# Matching a Greasy Cleft and Its Charged Rim: A Minibinder Against a Globin Domain

A binder for this site faces two demands at once. Part of the surface is an oily cleft lined with aromatic and aliphatic side chains, which favors large nonpolar groups. Around it lies a rim rich in lysine and arginine, which favors negative charge. A side chain that suits one region can be wasted in the other.

The target is a globin domain-containing protein from Bacteriovoracales, and the binder is a 91-residue minibinder. All structures and outcomes below were computed; none was measured by experiment.

Target sequence: MRERKKTWDQKVMLAEESFLRARNNITFAKRFYQNLFLLNPEIQDYFKNTDFKYQEKALMNGLNILFSYLHKDEFARTQVSRLSKVHNIDGLKIHPYLYYYWIEALIITIQEFDTSWHDDLAYYLREVINYPISFFTSQYFIAHE

Starting design: MSNFEKIKQKYHQKLFDQLEEQGLEEDADEVLELFEIRMDNFGASMKEDGEDLDEEELQEFFESILKTIEKGREEGIHPKVALVRLLFFII

Here is the predicted structure of the unmutated complex.
Amino acid sequence: MRERKKTWDQKVMLAEESFLRARNNITFAKRFYQNLFLLNPEIQDYFKNTDFKYQEKALMNGLNILFSYLHKDEFARTQVSRLSKVHNIDGLKIHPYLYYYWIEALIITIQEFDTSWHDDLAYYLREVINYPISFFTSQYFIAHE
Amino acid sequence: MSNFEKIKQKYHQKLFDQLEEQGLEEDADEVLELFEIRMDNFGASMKEDGEDLDEEELQEFFESILKTIEKGREEGIHPKVALVRLLFFII
């Protein structure tokens, strides 16, 4: 009960601090994809032609931008705005439920590496990460209505 | 113009040429805009982390993206979808 009275800014701070502790391990991105593919093996097929050396780096860059967006960083907000202008997603083969596996894999991986983990962090992480992602998933339903 | 920007411009043109060869020039504006957004994010994060890819490593990186799109097209996946799947799951 008391943990759920935190402000948005407090949840973002706690979630980001957990991520920053976990990403100090250089194998974080590799483990994330391992966890993602264990949770949903169908997702692995999306990456069968992927050079994971660069995919792992791209993941870490994307996560940095995600948390910068939550801090209302001007550059990150500009990038989200630019992405919103690429609004024709007709024929997109990425169903929104795949983002739930992405989020869960991220949380599991953070938990594995965060030496200061406590279970409330899972709720904070899920809430704050889902906010920008829900913008992209709503675009899928609009395009398919 | 930085080395990253020069190489990005080169691969922007290469991606357009690839889309044209595949008969997809009408979709090119959307695909290239998504490419530009993602590469700007990558370039900015690279500077903030103090990580520099040399020119050869940057070319390998961009080549890997174009190859992924090309192979996806061979499997019936539109370049827009391949690019979104590859890069969108990151953010």
């Amino acid at each position: 009960m008391r943990e759920r009275k935190k402000t948005w800014d407090q949840k973002v701070m706690l979630a980001e601090e957990s991520f920053l502790r976990a990403r100090n391990n250089i194998t974080f991105a590799k483990r994330f994809y391992q966890n993602l593919f264990l949770l949903n093996p169908e997702i692995q097929d999306y990456f069968k032609n992927t050079d994971f050396k660069y995919q792992e780096k791209a993941l870490m860059n994307g996560l940095n931008i995600l948390f910068s967006y939550l801090h209302k960083d001007e550059f990150a907000r500009t990038q989200v705005s630019r992405l919103s202008k690429v609004h024709n997603i007709d024929g997109l083969k990425i169903h929104p439920y795949l983002y739930y596996y992405w989020i869960e894999a991220l949380i599991i991986t953070i938990q594995e590496f965060d030496t200061s983990w406590h279970d409330d962090l899972a709720y904070y992480l899920r809430e704050v990460i889902n906010y920008p992602i829900s913008f992209f998933t709503s675009q899928y339903f609009i395009a398919h209505e | 113009m930085s080395n990253f920007e020069k190489i990005k411009q080169k691969y922007h043109q290469k991606l357009f040429d690839q889309l044209e060869e595949q008969g997809l020039e009408e979709d090119a504006d959307e695909v290239l805009e998504l490419f530009e957004i993602r590469m700007d994010n990558f370039g900015a994060s690279m500077k903030e982390d103090g990580e520099d890819l040399d020119e050869e490593e940057l070319q390998e990186f961009f080549e890997s993206i174009l190859k992924t799109i090309e192979k996806g097209r061979e499997e019936g996946i539109h370049p827009k979808v391949a690019l979104v799947r590859l890069l969108f799951f990151i953010i």

The target's cleft includes Tyr46, Phe47, Leu98, Tyr99 and Trp102, with Ile65, Leu66 and Phe136 nearby. Its rim carries Lys48, Lys53, Lys57 and Arg82. In the starting model, Phe89 on the binder's helix 4 fills the cleft, while Asp40 on helix 2 and Glu75 on helix 3 form salt bridges with Arg82 and Lys48. Each trial below alters the template, meaning the best design so far.

## Trial 1: Phe42Met + Glu51Val

Regarding the target, the Phe42Met + Glu51Val variant is predicted to be a worse binder than the template, which stays as it was. In the template, the binder's Phe42, on helix 2, lies against target Lys57, and Glu51, in a loop, forms a salt bridge with the same lysine. The variant's complex cannot be modelled reliably, so its new contacts are unknown. Valine carries no charge to pair with Lys57, which may contribute.

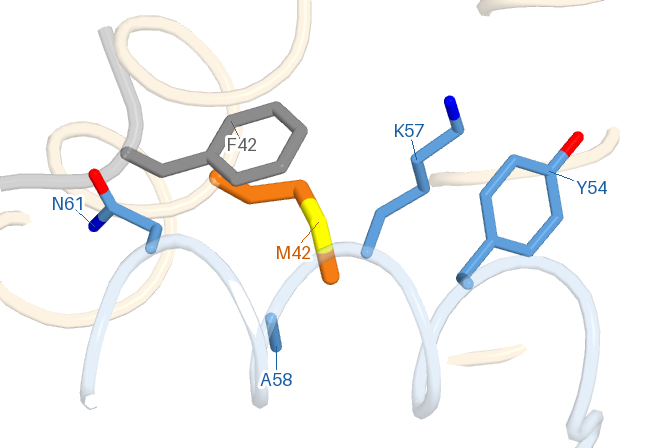
Phe42Met on the binder, with the old side chain gray, the new one orange, and target residues Tyr54, Lys57, Ala58 and Asn61 blue. In every panel, a dashed line is a polar contact in that particular model; the description keeps to bonds found in a majority of the models.

## Trial 2: Leu24Ser + Ile37Leu

Leu24Ser + Ile37Leu is predicted to be unfavorable for binding, and the template is kept. Both residues are on helix 2. Leu24 has no lasting contact with the target, whereas Ile37 rests on target Arg82 and Leu83. No trustworthy model of the variant emerges. Leucine is as nonpolar as isoleucine, so the contacts do not explain the result.

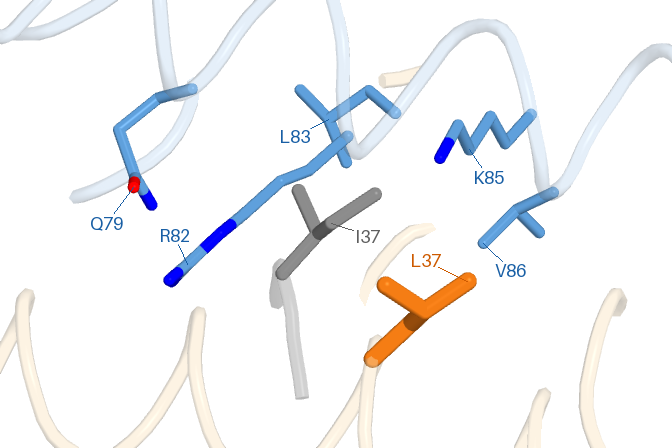
Ile37Leu on the binder, near target residues Gln79, Arg82, Leu83, Lys85 and Val86.

## Trial 3: Phe61His + Val81Glu

The verdict on Phe61His + Val81Glu is a prediction of strongly stabilizing for binding, and this variant becomes the template. His61, on helix 3, still stacks against target Tyr54, as Phe61 did. On helix 4, Val81 covered target Leu92 and Lys93; Glu81 makes only light contact with Lys93. Elsewhere, binder Glu57 gains a salt bridge with target Lys57 as Glu51 loses its own, Arg38 settles on Ala58, and Ser64 meets Tyr54. Negative charge near Lys93 may help, but the two substitutions cannot be separated.

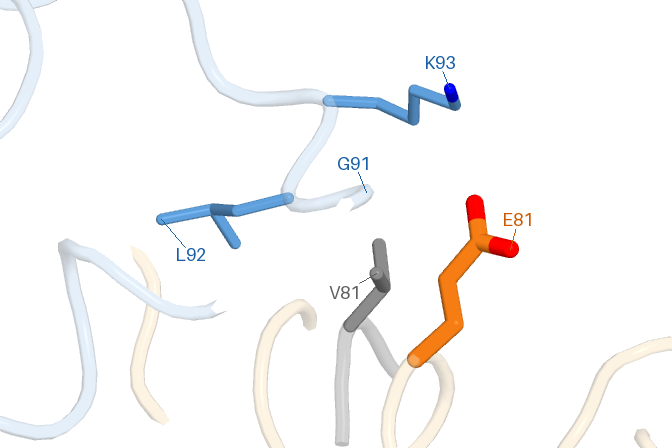
Val81Glu on the binder, beside target residues Gly91, Leu92 and Lys93.

## Trial 4: Glu36Gln + Asp40His

Regarding the target, the Glu36Gln + Asp40His variant is predicted to be a worse binder than the template, which is retained. On helix 2, Glu36 only grazes target Arg82, and Gln36 does the same. Asp40 has a salt bridge with Arg82; His40 merely brushes Gln79 and Arg82. Contacts from Ile37 to Leu83, Arg38 to Ala58 and Asn41 to Ile65 also disappear. Losing the acid opposite Arg82 is a likely part of the cost.

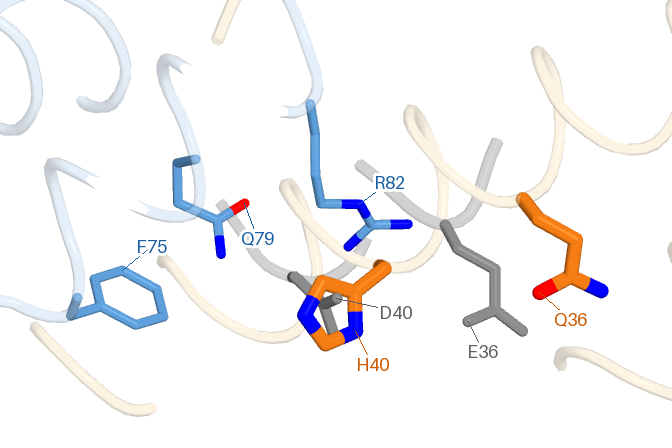
Glu36Gln and Asp40His on the binder, facing target residues Phe75, Gln79 and Arg82.

## Trial 5: Leu34Arg + His61Tyr

Leu34Arg + His61Tyr is predicted to be highly unfavorable for binding, so the template does not change. Leu34, on helix 2, sits against target Val86, and His61, on helix 3, against Tyr54. The variant gives no dependable complex. Arginine is a poor match for nonpolar Val86, which may account for some of the loss; the share due to Tyr61 is unknown.

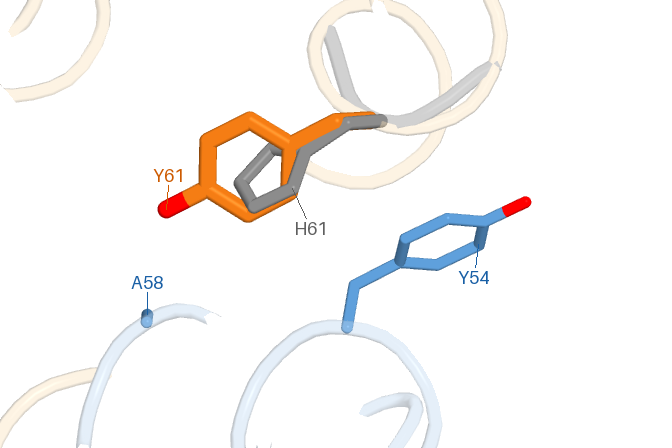
His61Tyr on the binder, laid onto the template's pose, near target residues Tyr54 and Ala58.

## Trial 6: Leu34Thr + Val84Met

The verdict on Leu34Thr + Val84Met is a prediction of strongly destabilizing for binding; the template carries on. Leu34 again loses its nonpolar side chain opposite target Val86. Val84, on helix 4, fits against Leu92 and Ile94, and methionine is longer. The new complex is too uncertain to read contacts from. Threonine's smaller, more polar side chain may suit Val86 less well, though Met84 could equally be at fault.

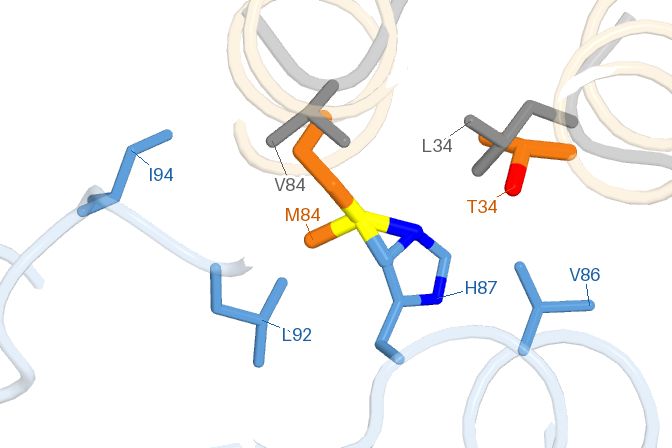
Leu34Thr and Val84Met on the binder, with target residues Val86, His87, Leu92 and Ile94.

## Trial 7: Glu33Pro + Arg85Asn

Regarding the target, the Glu33Pro + Arg85Asn variant is predicted to be a worse binder than the template, which remains in place. Glu33, on helix 2, forms a salt bridge with target Arg82, while Pro33 offers only a glancing touch. On helix 4, Asn85 still leans on Tyr46, as Arg85 did. Arg38 leaves Ala58 and Leu86 leaves Thr50. The uncharged proline cannot replace the salt bridge, a probable reason for the loss.

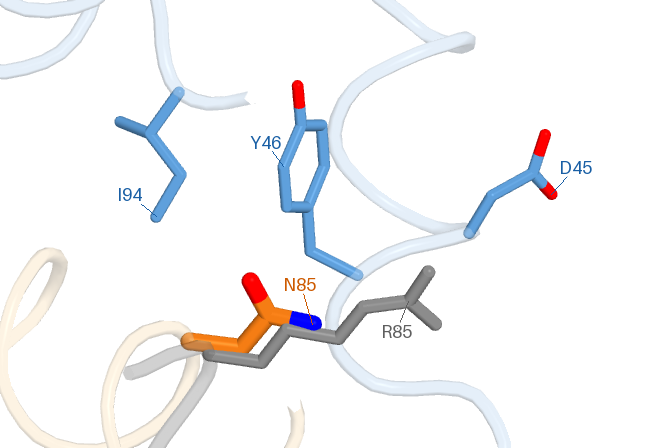
Arg85Asn on the binder, with target residues Asp45, Tyr46 and Ile94.

## Trial 8: Lys80Asn + Phe89Lys

Lys80Asn + Phe89Lys is predicted to be highly unfavorable for binding, and the template stands. Both positions are on helix 4. Lys80 lies along target Ile89; the binder's Phe89 is buried among Ile43, Leu98, Tyr99 and Trp102, and its backbone hydrogen-bonds to Trp102. No credible model of the variant is available. A charged lysine is badly suited to that oily cleft, the likeliest source of the damage.

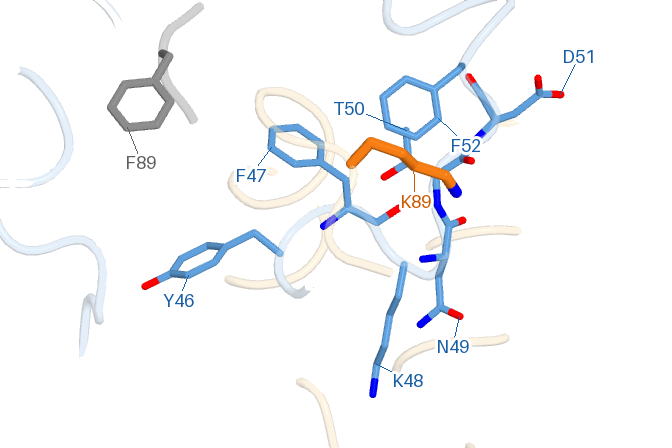
Phe89Lys on the binder, laid onto the template's pose, with target residues Tyr46, Phe47, Lys48, Asn49, Thr50, Asp51 and Phe52.

## Trial 9: Leu86Phe + Ile90Val

The verdict on Leu86Phe + Ile90Val is a prediction of destabilizing for binding, leaving the template as before. Leu86, on helix 4, covers target Thr50, and its backbone hydrogen-bonds to Gln55; Phe86 rests on Gln55 instead. Ile90 fits against Gln55, Ala58 and Leu59, but Val90 touches its surroundings only lightly. The binder also shifts: Phe89 gains Leu66 and Phe136, while Arg38 loses Gln55 and Ala58, and Glu60 loses Tyr54. Valine's smaller side chain may fill the space less well.

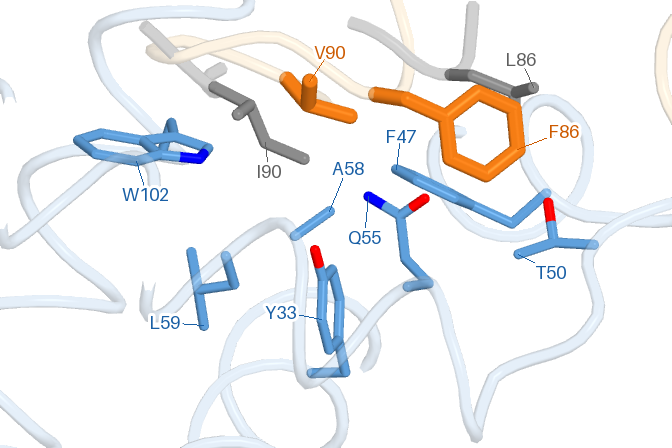
Leu86Phe and Ile90Val on the binder, among target residues Tyr33, Phe47, Thr50, Gln55, Ala58, Leu59 and Trp102.

## Trial 10: Ile37Leu + His61Phe

Regarding the target, the Ile37Leu + His61Phe variant is predicted to be a much worse binder than the template, which is not replaced. Ile37 contacts target Arg82 and Leu83 from helix 2, and His61 contacts Tyr54 from helix 3. The variant's pose is unreliable. Both replacements could plausibly make similar nonpolar contacts, so the known contacts do not explain so large a drop.

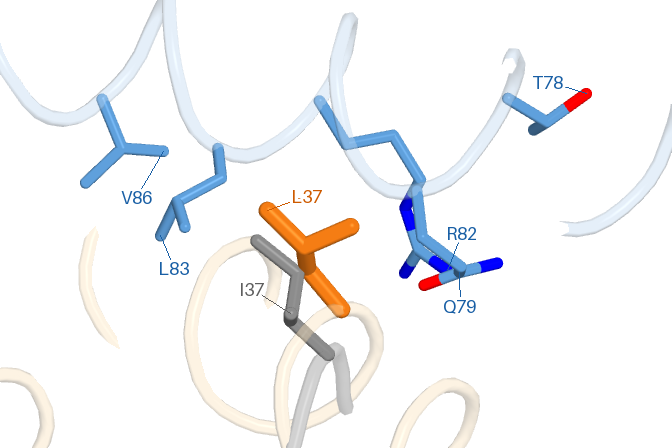
Ile37Leu on the binder, laid onto the template's pose, near target residues Thr78, Gln79, Arg82, Leu83 and Val86.

## Trial 11: Asp40Glu + Leu86Ile

Asp40Glu + Leu86Ile is predicted to be neutral for binding, and the template is left unchanged. Glu40 keeps the salt bridge with target Arg82. Ile86 keeps the backbone hydrogen bond to Gln55 but gives up Thr50. Glu60 also leaves Tyr54, and Phe89 leaves Leu98. The preserved negative charge at position 40 probably helps hold the prediction level.

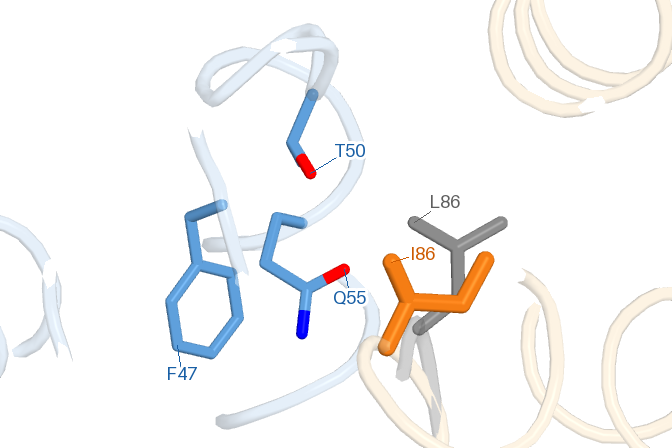
Leu86Ile on the binder, beside target residues Phe47, Thr50 and Gln55.

## Trial 12: Arg38Gln + Glu81Leu

The verdict on Arg38Gln + Glu81Leu is a prediction of destabilizing for binding; the template persists. Arg38, on helix 2, hydrogen-bonds to target Gln55 and lies over Ala58, but Gln38 makes no lasting contact. Leu81 settles on Leu92, where Glu81 had only grazed Lys93. Glu30 gains Val86 and Ile90 gains Gly62, while Leu87 loses Leu83. Glutamine is shorter than arginine, which may explain the lost contacts at position 38.

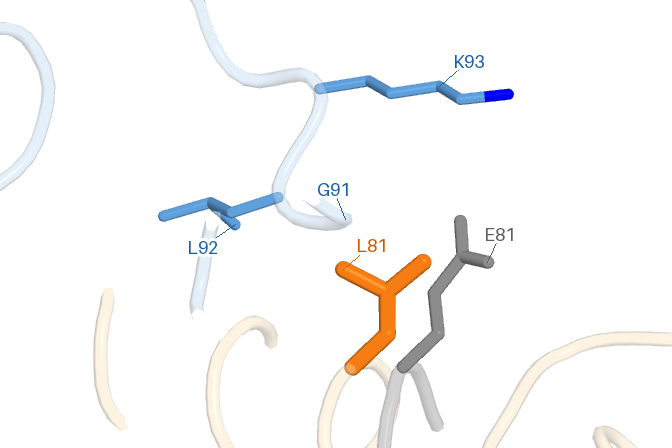
Glu81Leu on the binder, with target residues Gly91, Leu92 and Lys93.

## Trial 13: Arg38Leu + Arg85Ile

Regarding the target, the Arg38Leu + Arg85Ile variant is predicted to be a worse binder than the template, which is carried forward. Leu38 loses both the hydrogen bond to target Gln55 and the contact with Ala58. Ile85 keeps Tyr46 and adds Ile94. The backbone of Ile37 gains a hydrogen bond to Gln79, but Thr68 loses Asn49 and Leu86 loses Thr50. Leucine's side chain cannot hydrogen-bond to Gln55, a plausible part of the cost.

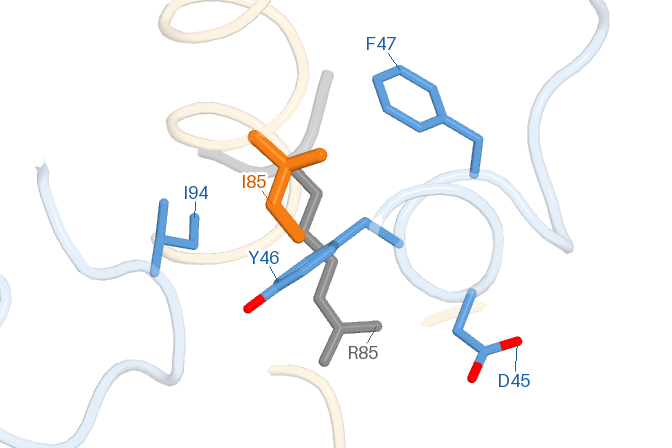
Arg85Ile on the binder, near target residues Asp45, Tyr46, Phe47 and Ile94.

## Trial 14: Ile37Asp + Arg85Leu

Ile37Asp + Arg85Leu is predicted to be highly unfavorable for binding, so the template holds. Ile37 touches target Arg82 and Leu83, and Arg85 touches Tyr46. The variant's complex is not modelled with any certainty. Aspartate could in principle attract Arg82, but it is a poor partner for nonpolar Leu83, which may matter more here.

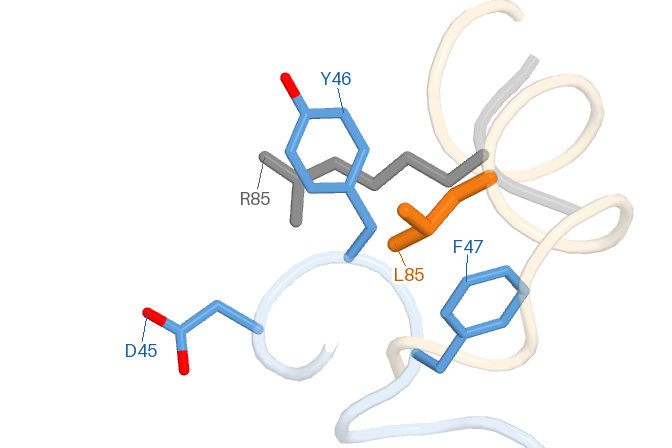
Arg85Leu on the binder, laid onto the template's pose, near target residues Asp45, Tyr46 and Phe47.

## Trial 15: Glu57Asp + Ile91Leu

The verdict on Glu57Asp + Ile91Leu is a prediction of stabilizing for binding, and the variant becomes the template. On helix 3, Asp57 keeps the salt bridge with target Lys57 and adds a hydrogen bond to Tyr54. Leu91, in the loop at the binder's end, keeps Leu66, Leu83 and Phe136 but gives up Val80. Lys80 also gains Leu92. The added hydrogen bond may contribute, though the gain belongs to the pair.

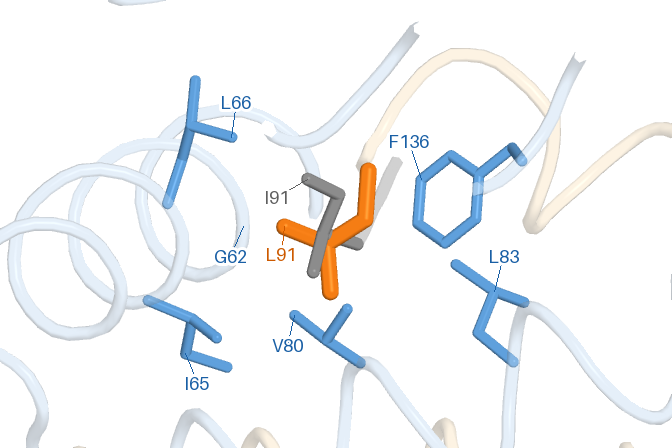
Ile91Leu on the binder, among target residues Gly62, Ile65, Leu66, Val80, Leu83 and Phe136.

## Trial 16: Arg38Gln + Phe88Ala

Regarding the target, the Arg38Gln + Phe88Ala variant is predicted to be a much worse binder than the template, which is unaltered. Arg38 lies over target Ala58, and Phe88, on helix 4, fits against Ile94 and Tyr99. The resulting complex cannot be placed with confidence. Alanine removes a large aromatic group from a nonpolar contact, a likely contributor.

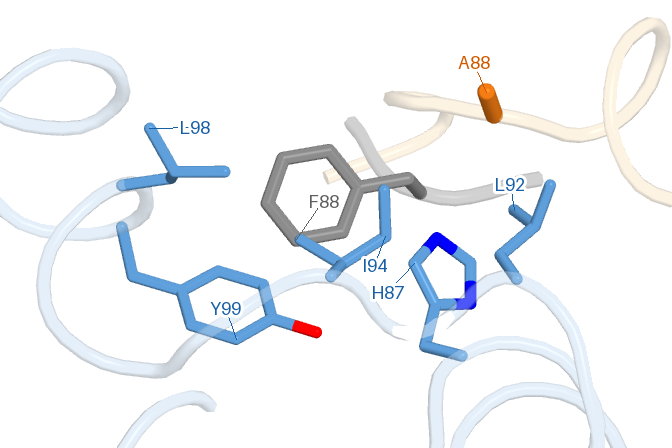
Phe88Ala on the binder, near target residues His87, Leu92, Ile94, Leu98 and Tyr99.

## Trial 17: Glu36Asp + Val84Gly

Glu36Asp + Val84Gly is predicted to be favorable for binding, and this variant is the new template. Asp36 grazes target Arg82 just as Glu36 did. Gly84 gives up most of valine's contact with Leu92 and Ile94. Meanwhile Asp57 gains a salt bridge with Lys53 and rests on Tyr54, and Lys80 exchanges Leu92 for a hydrogen bond to the backbone of Asp90. The contacts at the substituted positions do not explain the gain; the added polar contacts elsewhere may.

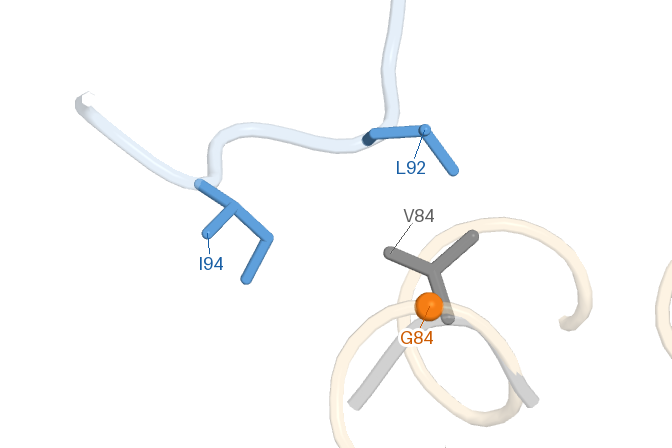
Val84Gly on the binder, facing target residues Leu92 and Ile94.

## Trial 18: Thr68Tyr + Lys80Trp

The verdict on Thr68Tyr + Lys80Trp is a prediction of destabilizing for binding, and the template is preserved. On helix 3, Thr68 hydrogen-bonds to the backbone of target Asn49; Tyr68 bonds instead to that of Tyr46 and covers Asn49 and Thr50. Trp80 spreads over Val86, Ile89, Gly91 and Leu92 but loses lysine's hydrogen bond to the backbone of Asp90. Glu30 leaves Ile89. That lost polar contact may outweigh the added surface.

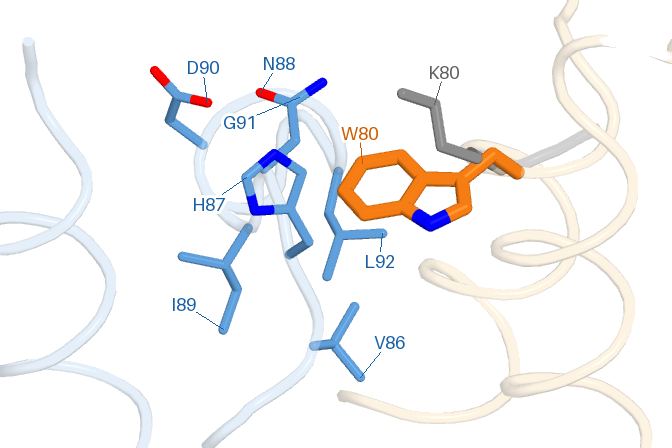
Lys80Trp on the binder, among target residues Val86, His87, Asn88, Ile89, Asp90, Gly91 and Leu92.

## Trial 19: His61Phe + Leu91Val

Regarding the target, the His61Phe + Leu91Val variant is predicted to be a much worse binder than the template, which keeps its place. Phe61 still stacks on target Tyr54. Val91 meets Gly62 but abandons Leu66, Leu83 and Phe136. Asn41 gains Gln79, while Arg38 loses its hydrogen bond to Gln55 and Asp57 loses its bonds to Lys53 and Tyr54. Valine is shorter than leucine, which may explain the contacts missing at position 91.

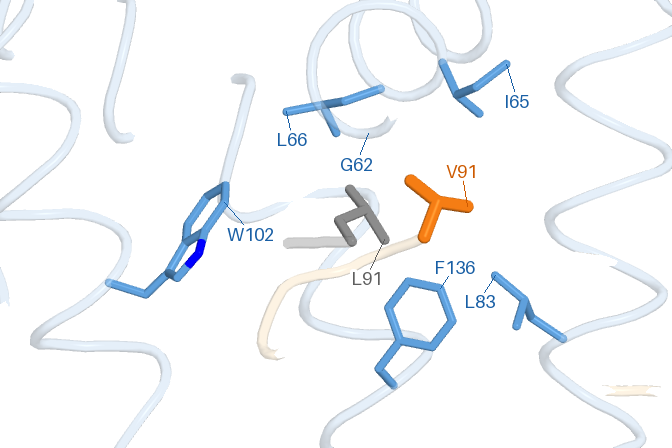
Leu91Val on the binder, with target residues Gly62, Ile65, Leu66, Leu83, Trp102 and Phe136.

## The Best Design

The best design is the template established by Glu36Asp + Val84Gly. It combines Glu36Asp, Glu57Asp, Phe61His, Val81Glu, Val84Gly and Ile91Leu, and is predicted to bind far better than the starting design.

Final design: MSNFEKIKQKYHQKLFDQLEEQGLEEDADEVLELFDIRMDNFGASMKEDGEDLDEEDLQEHFESILKTIEKGREEGIHPKEALGRLLFFIL

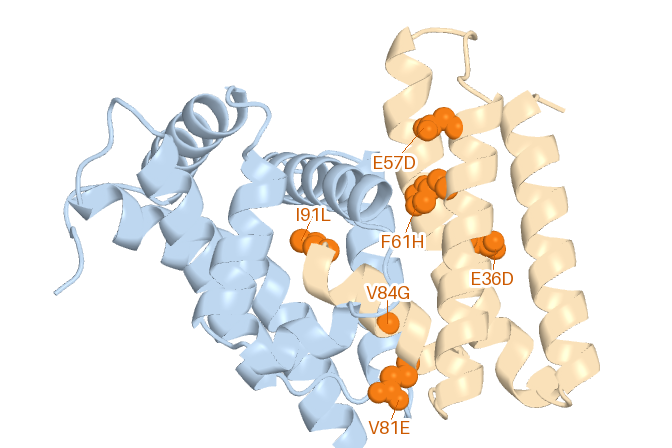
The whole final complex, with the target pale blue, the binder pale orange, and the side chains that differ from the starting design shown as orange spheres.

## What This Target Wants from a Binder

The predictions favor large nonpolar side chains where the binder meets the cleft. Phe89 and Phe88 anchor helix 4, and the trials replacing them with lysine and alanine fare very badly. Leu34 suits target Val86, and both trials that put a polar residue there also fail heavily. Leucine at 91 is favored over valine, and probably over isoleucine. At 37, isoleucine looks safest, though leucine's poor showing is unexplained.

The rim calls for acids. Position 40 needs a negative charge facing Arg82: aspartate and glutamate both serve, while histidine accompanies a loss. Glu33 supports the same contact. Asp57 reaches Lys53, Lys57 and Tyr54, and Glu81 near Lys93 appears in the favored designs.

Some positions need polar reach. Arg38 can bond to Gln55, and every trial replacing it does worse. Lys80 is better kept than exchanged for asparagine or tryptophan, as far as paired substitutions can show.

Two preferences remain tentative. Histidine at 61 is favored over tyrosine and phenylalanine, yet phenylalanine can make the same contact with Tyr54. Glycine at 84 accompanies a gain and methionine a large loss, which hints that bulk is unwelcome there. Above all, the predictions advise against placing charge in the cleft, removing acids from the rim, or judging a substitution by its amount of contact alone. Because every trial changes two residues, each lesson about a single position remains an inference.